Side-chain replacements in a minibinder against cysteine and histidine-rich protein 1 homolog

The target is cysteine and histidine-rich protein 1 homolog from Ditrysia.

Target sequence: MAEAPESEPPCEPLPSSSHELVAAEVTEDEGPLPKRRRMLEADASERLEYRLGGILCCAVCLDLPQSAVYQCINGHLMCVACFTHLLADARLREESATCPNCRVEISKTSASRNLAVEKTVSELPLECKYCTSVFPRHSLPNHEENQCEERLTSCRFACIGCPWRGPAHEGGAHEAACAHPNKSAAEVLEVIAERERLSHETMAVYNQVMDLLSYEKITFTDLQLKPYRLDEFVHKMYYESSRFTAFSHQWLVKAFVNRNQQDPTQSSEREITYQLIMKSKPMGTCTVQWVVVSGPLGEARLAARLAHHAFSELQPDAPPAVLPLVRRSDANRLLANKALHFRLIMFLCTK

Starting binder sequence: MRERIIENFAKMSPAELYNSAEFLINNFAGGDKELMDSLMDFYIEVIDDESDELTEKQRKYSRSFFDKLLAKLYSKLAKKLPTN

Modelled complex:
Amino acid sequence: MAEAPESEPPCEPLPSSSHELVAAEVTEDEGPLPKRRRMLEADASERLEYRLGGILCCAVCLDLPQSAVYQCINGHLMCVACFTHLLADARLREESATCPNCRVEISKTSASRNLAVEKTVSELPLECKYCTSVFPRHSLPNHEENQCEERLTSCRFACIGCPWRGPAHEGGAHEAACAHPNKSAAEVLEVIAERERLSHETMAVYNQVMDLLSYEKITFTDLQLKPYRLDEFVHKMYYESSRFTAFSHQWLVKAFVNRNQQDPTQSSEREITYQLIMKSKPMGTCTVQWVVVSGPLGEARLAARLAHHAFSELQPDAPPAVLPLVRRSDANRLLANKALHFRLIMFLCTK
Amino acid sequence: MRERIIENFAKMSPAELYNSAEFLINNFAGGDKELMDSLMDFYIEVIDDESDELTEKQRKYSRSFFDKLLAKLYSKLAKKLPTN
């Protein structure tokens, strides 16, 4: 029998074990009867919730929807965020949006909102991440933000530099013992001045963006930067995006890893820099401003920092810019992934 | 000045409006859920399968939406500024 696999015979059934499990469900001892029944009921409820999580999830992001839910004509579910992104993305590409599961066309008129799924998801139980008490999903954010005694809070002196964060019920004891009020007036003024500087920088970027939005053409490109070796020496790596089109030109983005040399105790901390590069030949100078942000697949927060360059045949490469991570420690985490993801927003300057 | 910005938004396509507002909310309002939900409702209202142009009624709606959005963004940023 050449077709017979080398498989072992099927394991014998375990009738005594299966029977004992069934008997344990049916046969109750006098002591823990209510507890055992509650355990079985809780297990069944948890398995139902797990199955519902798989049924009610968005077809795109695979998460349970947090608000509005849309469906294609075949009933496949999309959260409102994924639905709007699919529509907007298709429009930017001048294509029809399609359902990721069945590929039928989706649109404002061919998709419908599913209020029953929205309600069902909102009623599903979820544990508080601090105290583990169970709440309906619709009420959990208020509990976690405002009511939980185990929620993380900060010291009242955080405004002058106290780094403490701890459970809300411990805040009073910390504040009574906090040493930060003992700072000199000069030390307090330094902390305040730094906060003011950061706030003014954010407002300056906001005003610049408002001005650009009033006069400039804009493009949005979601970038995936994959690692690349220079050659067979394998001693230098960088990240590179696919080429993309914006403003009738072709572009790409390269990213590089730099070591932090300013602090010897942080020798493992890394810095990511990137360059925007024009790959087509302009007829003159193409002046562009841009910002990098976390896109749909982004895993780290980025600060809004405008960059600019006048692209020409002689200067097709923008100067390297630091990837503006809000938390510098996120660099190592991002580099552990297969690829870097962020969104590039470009503004064409016509002056 | 705010009026000029609003009028320039009225010239944008629905996709350009969506992406511009999404950027502003995420970067200047911390991705505020209420503002994002309002943006998604706005976008679904104004899209058209065959046209990137807004109707006159949709332009009026867009101006109102963006006027409120910009006011909320400025208010959030102004609360963080030091007094003069």

All structures and binding effects here are computed, and only experiments could confirm them.

The first design makes the replacement Leu81Glu, which is predicted to reduce binding relative to the starting binder, our initial baseline. Leu81, in the binder's tail, rests against target Ser199 and His200. The variant cannot be placed reliably, so it is only an inference that a charged side chain suits this spot poorly.

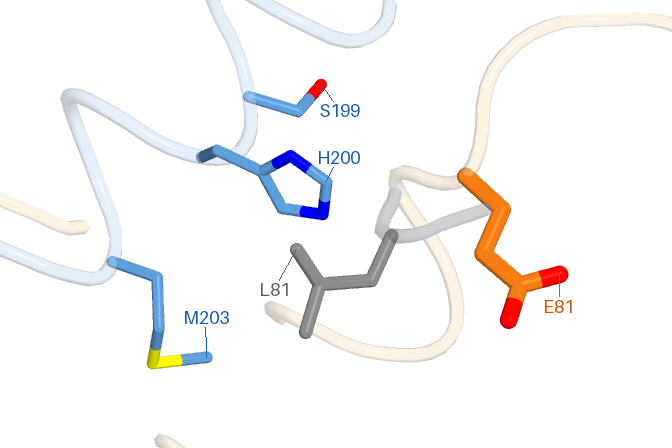
Leu81Glu, laid onto the earlier pose near target Ser199, His200 and Met203, with the old side chain gray, the new one orange and target residues blue. The close-ups each come from a single predicted structure, whose polar contacts are dashed; the text goes by what most predictions agree on, which may be fewer bonds.

The computed verdict on Leu77Gly is sharply reduced binding. Leu77, in binder helix 4, lies against target Met203 and Tyr206. Again no dependable pose emerges, but glycine removes the side chain and may also loosen the helix.

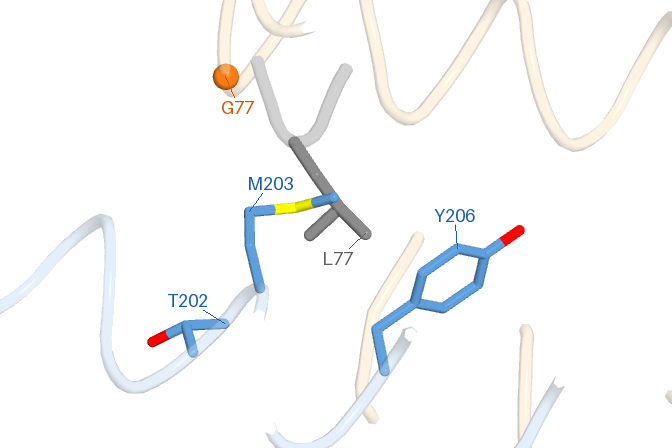
Leu77Gly beside target Thr202, Met203 and Tyr206.

In terms of predicted binding, Asn19Phe makes the binder far superior, and this design becomes the baseline. In binder helix 2, Asn19 touches only target Phe220. Phenylalanine keeps that contact and adds target His85, Ala88, Asp89, Leu92 and Arg343. Its broad, nonpolar ring probably fills a pocket that asparagine leaves largely empty.

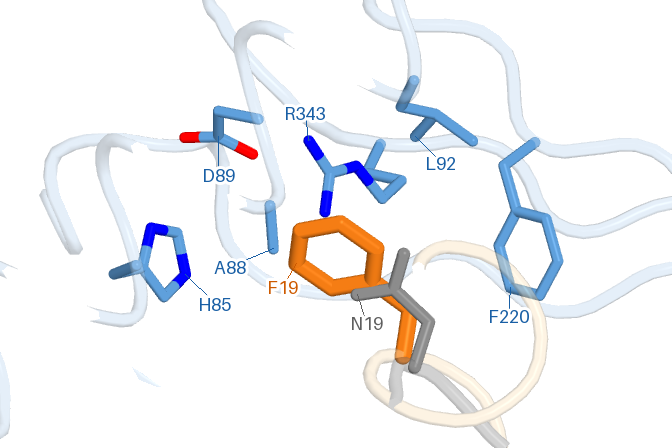
Asn19Phe among target His85, Ala88, Asp89, Leu92, Phe220 and Arg343.

If you make Arg4Trp, predicted binding goes down steeply. Arg4, in binder helix 1, lies against target Tyr215 and hydrogen-bonds to it, whereas tryptophan meets target Ser214. The rigid ring apparently cannot stand in for a long, flexible hydrogen-bond donor, so Arg4 stays.

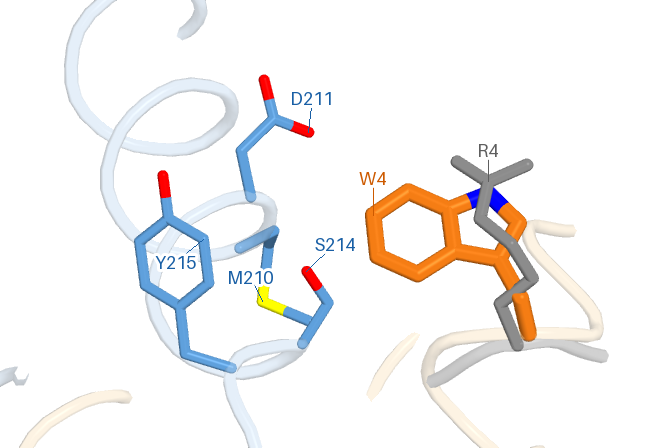
Arg4Trp near target Ser214 and Tyr215.

The Leu77Asn variant does essentially nothing to modelled binding and is not kept. The side chain trades target Met203 and Tyr206 for the polar Ser199 and Thr202. Leucine is therefore dispensable, and the glycine penalty may reflect helix flexibility or the lack of any side chain.

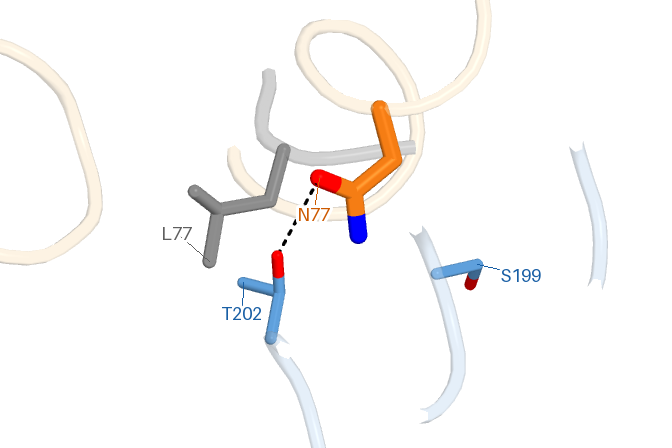
Leu77Asn near target Ser199 and Thr202, with the old binder laid onto the new pose.

The verdict on Ile5Val is improved predicted binding, and it joins Phe19 in the baseline. Ile5, in binder helix 1, contacts target Met210 and Ser214. Valine holds both and also reaches target Leu213, which suggests that the smaller nonpolar side chain lets the helix settle more snugly.

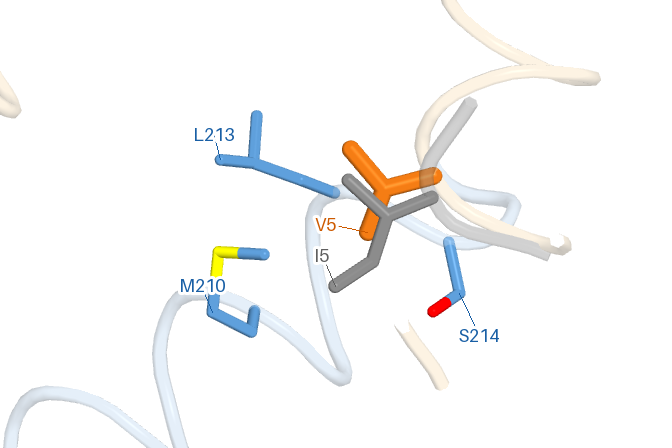
Ile5Val against target Met210, Leu213 and Ser214.

Phe19Asp is expected to make the binder far inferior to the baseline. Aspartate forms a salt bridge with target Arg343 but gives up the ring's other contacts, while binder Glu22 loses its own bridge to that arginine. Exchanging one charge pair for another seems poor compensation for emptying the pocket.

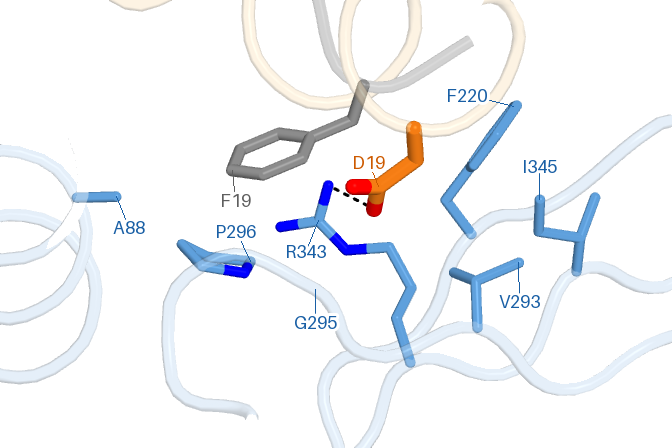
Phe19Asp near target Ala88, Phe220 and Arg343.

If you make Ile44Leu, computed binding stays put, as does the baseline. This side chain in binder helix 3 shifts from target Tyr70 to Phe83, and the backbone hydrogen bond to target Lys108 survives. One nonpolar contact seems as good as the other.

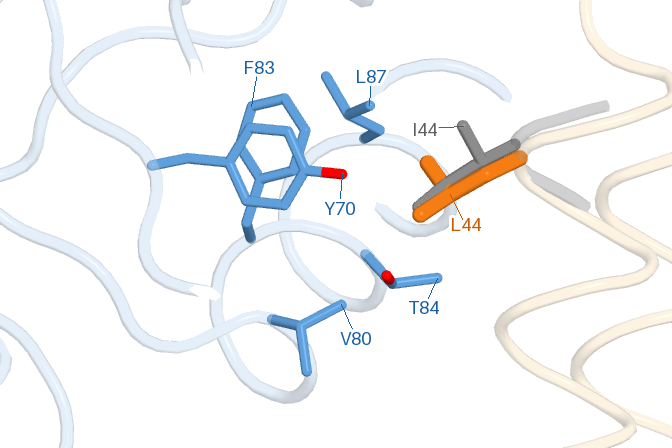
Ile44Leu near target Tyr70, Phe83 and Thr84.

Together, Met1Arg, Asn27Leu, Ile44Phe and Leu81Asp reduce predicted binding, and none is kept. Arg1 gains a salt bridge to target Asp211, Leu27 touches target Ala304 as asparagine does, and Phe44 adds target Phe83 and Thr84. Asp81, however, loses leucine's hold on target Ser199, His200 and Met203. This echoes Leu81Glu, though the design cannot isolate the cause.

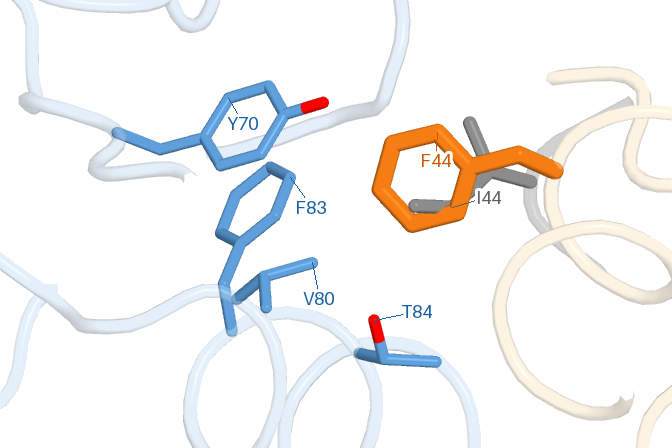
Ile44Phe among target Tyr70, Val80, Phe83 and Thr84.

The modelled verdict on Met1Leu, Met12Leu, Leu77Tyr and Ala78His is greatly reduced binding, so the baseline stands. Leu1 picks up target Met210 and Asp211, while Leu12 and His78 lose contacts that are faint to begin with. Tyr77 meets target Thr202 instead of Met203 and Tyr206, and the binder's tail loses contacts too. Bulkier residues may displace helix 4, but the effects cannot be separated.

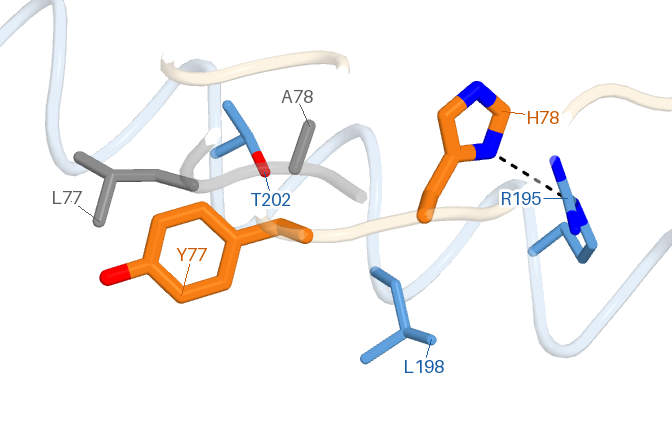
Leu77Tyr and Ala78His near target Arg195, Leu198 and Thr202, with the old binder laid onto the new pose.

Combining Ile44Leu, Leu70Glu, Lys79Ala and Lys80Gly makes the binder superior in predicted binding, and all four enter the baseline. In binder helix 4, position 70 exchanges contact with target Met210 for packing and a hydrogen bond with target Tyr206, whose hydroxyl suits a carboxylate. Ala79 and Gly80 only graze target Arg195, and Lys80's backbone hydrogen bond to target Ser199 disappears. Leu44, neutral earlier by itself, keeps its backbone bond to target Lys108. The new hydrogen bond may help, as may removing positive charges near Arg195, but neither is tested alone.

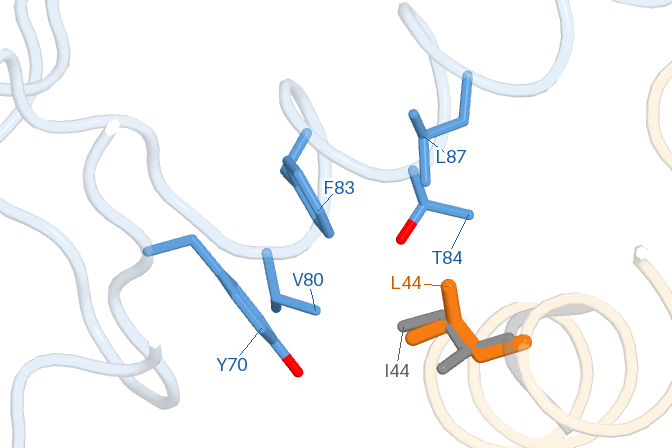
Ile44Leu beside target Tyr70, Phe83 and Leu87.

If you make Asn8Gln, Ala15Lys, Phe23Ile and Asp48Glu, predicted binding falls far below the baseline. Gln8 touches target Ser214 but loses asparagine's hydrogen bonds to the backbone of target Leu213 and Tyr215. Ile23 meets only target Ile345, where the ring spans Val209, Val291, Val293 and Ala304. Lys15 loses contact with target Arg91, and Glu48 lacks aspartate's salt bridge to it. Any of these could matter: even chemically similar replacements can break contacts that depend on length and shape.

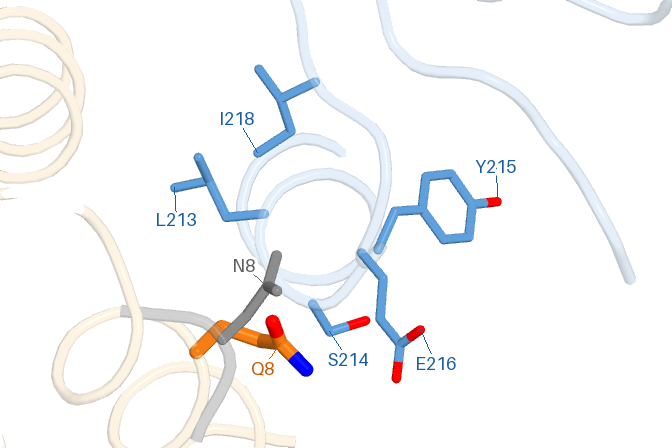
Asn8Gln near target Leu213, Ser214 and Tyr215.

What Glu45Lys does to computed binding is essentially nothing, and it is set aside. Glu45, in binder helix 3, merely brushes target Lys108, and lysine finds no lasting partner. So little contact probably explains why reversing the charge is tolerated.

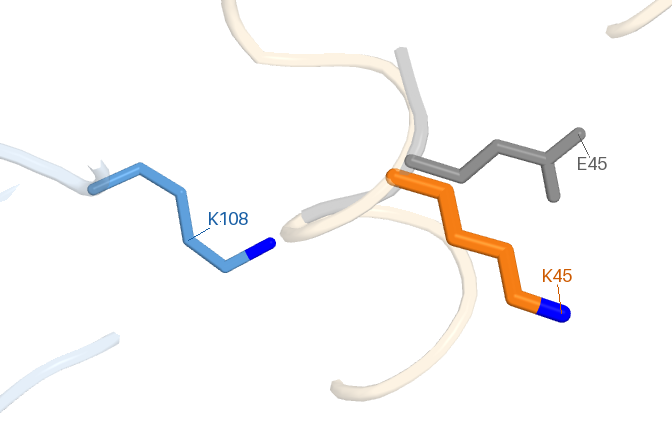
Glu45Lys near target Lys108.

The verdict on Leu44Phe is unchanged predicted binding, so leucine stays. The ring adds contacts with target Tyr70, Val80, Phe83 and Thr84 while preserving the backbone bond to target Lys108. The contacts do not explain why this brings no gain.

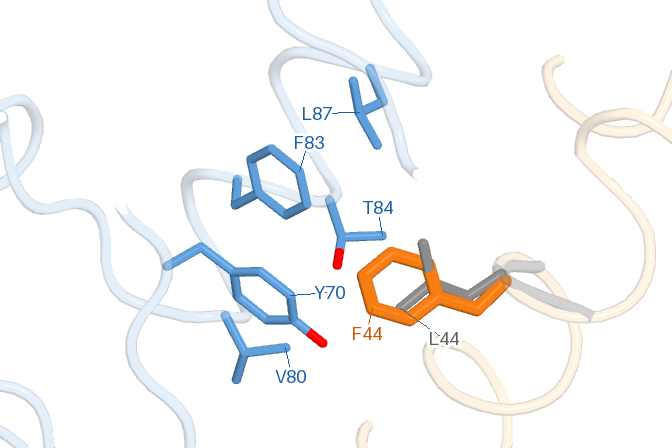
Leu44Phe among target Tyr70, Val80, Phe83 and Thr84.

In terms of modelled binding, Phe9Met leaves the binder on par with the baseline and is not adopted. Phe9, in binder helix 1, leans on target Leu213, whereas methionine makes no stable contact. That interaction apparently contributes little.

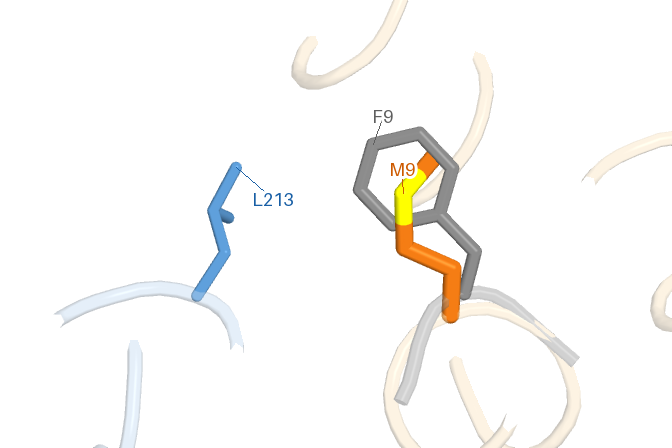
Phe9Met beside target Leu213.

If you make Ala15Asp, Phe19Leu, Ile47Glu and Ala79Ser, expected binding goes down. Asp15 gains a salt bridge to target Arg91, and Ser79 a backbone hydrogen bond to target Arg195. But Leu19 retains only target Arg343 from the ring's pocket, and Glu47 loses isoleucine's contacts with target Leu87 and Arg91. The lost packing plausibly outweighs the polar gains, though no single replacement can be blamed.

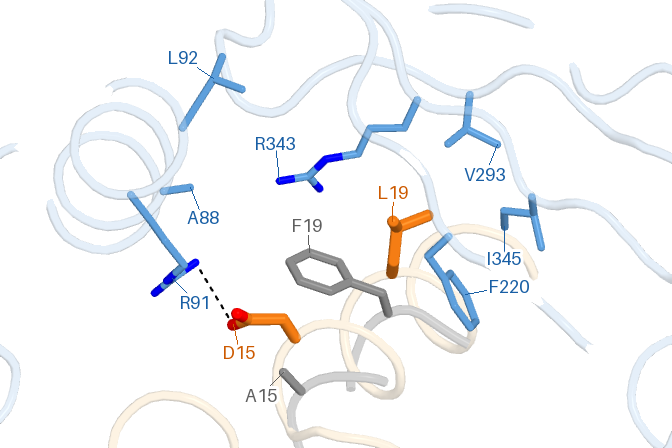
Phe19Leu and Ala15Asp near target Arg91, Leu92, Phe220 and Arg343.

The best design overall carries Ile5Val, Asn19Phe, Ile44Leu, Leu70Glu, Lys79Ala and Lys80Gly, and is predicted to bind far better than the start.

Final sequence: MRERVIENFAKMSPAELYFSAEFLINNFAGGDKELMDSLMDFYLEVIDDESDELTEKQRKYSRSFFDKLEAKLYSKLAAGLPTN

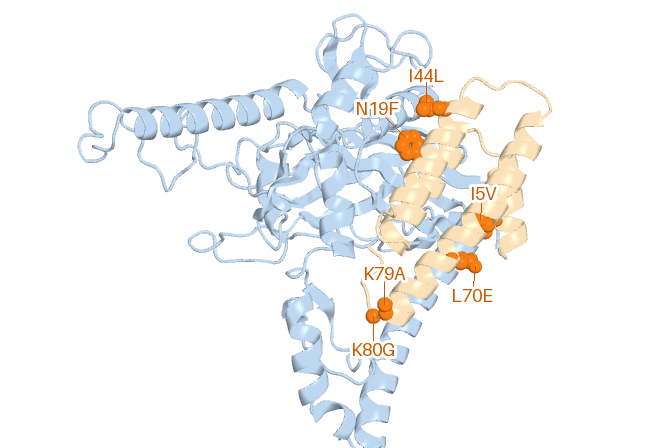
The final complex, with the target pale blue, the binder pale orange and side chains that differ from the start as orange spheres.

Against this target, the predictions most clearly favor phenylalanine at binder position 19, between the target's His85 to Leu92 stretch and its Phe220 and Arg343. In helix 1, they favor a compact valine at 5 against target Met210, Leu213 and Ser214, and arginine over tryptophan at 4. With support only from combined replacements, they also favor an aromatic ring at binder position 23, nonpolar Ile47, the short polar side chains of Asn8 and Asp48, and Glu70 facing target Tyr206 along with small residues at 79 and 80.

Binder positions 9 and 45 tolerate the replacements tried, 44 accepts several nonpolar shapes, and 77 takes leucine or asparagine. The predictions argue against aspartate at 19, glycine at 77 and acidic residues at 81, and against giving up broad packing to gain a salt bridge.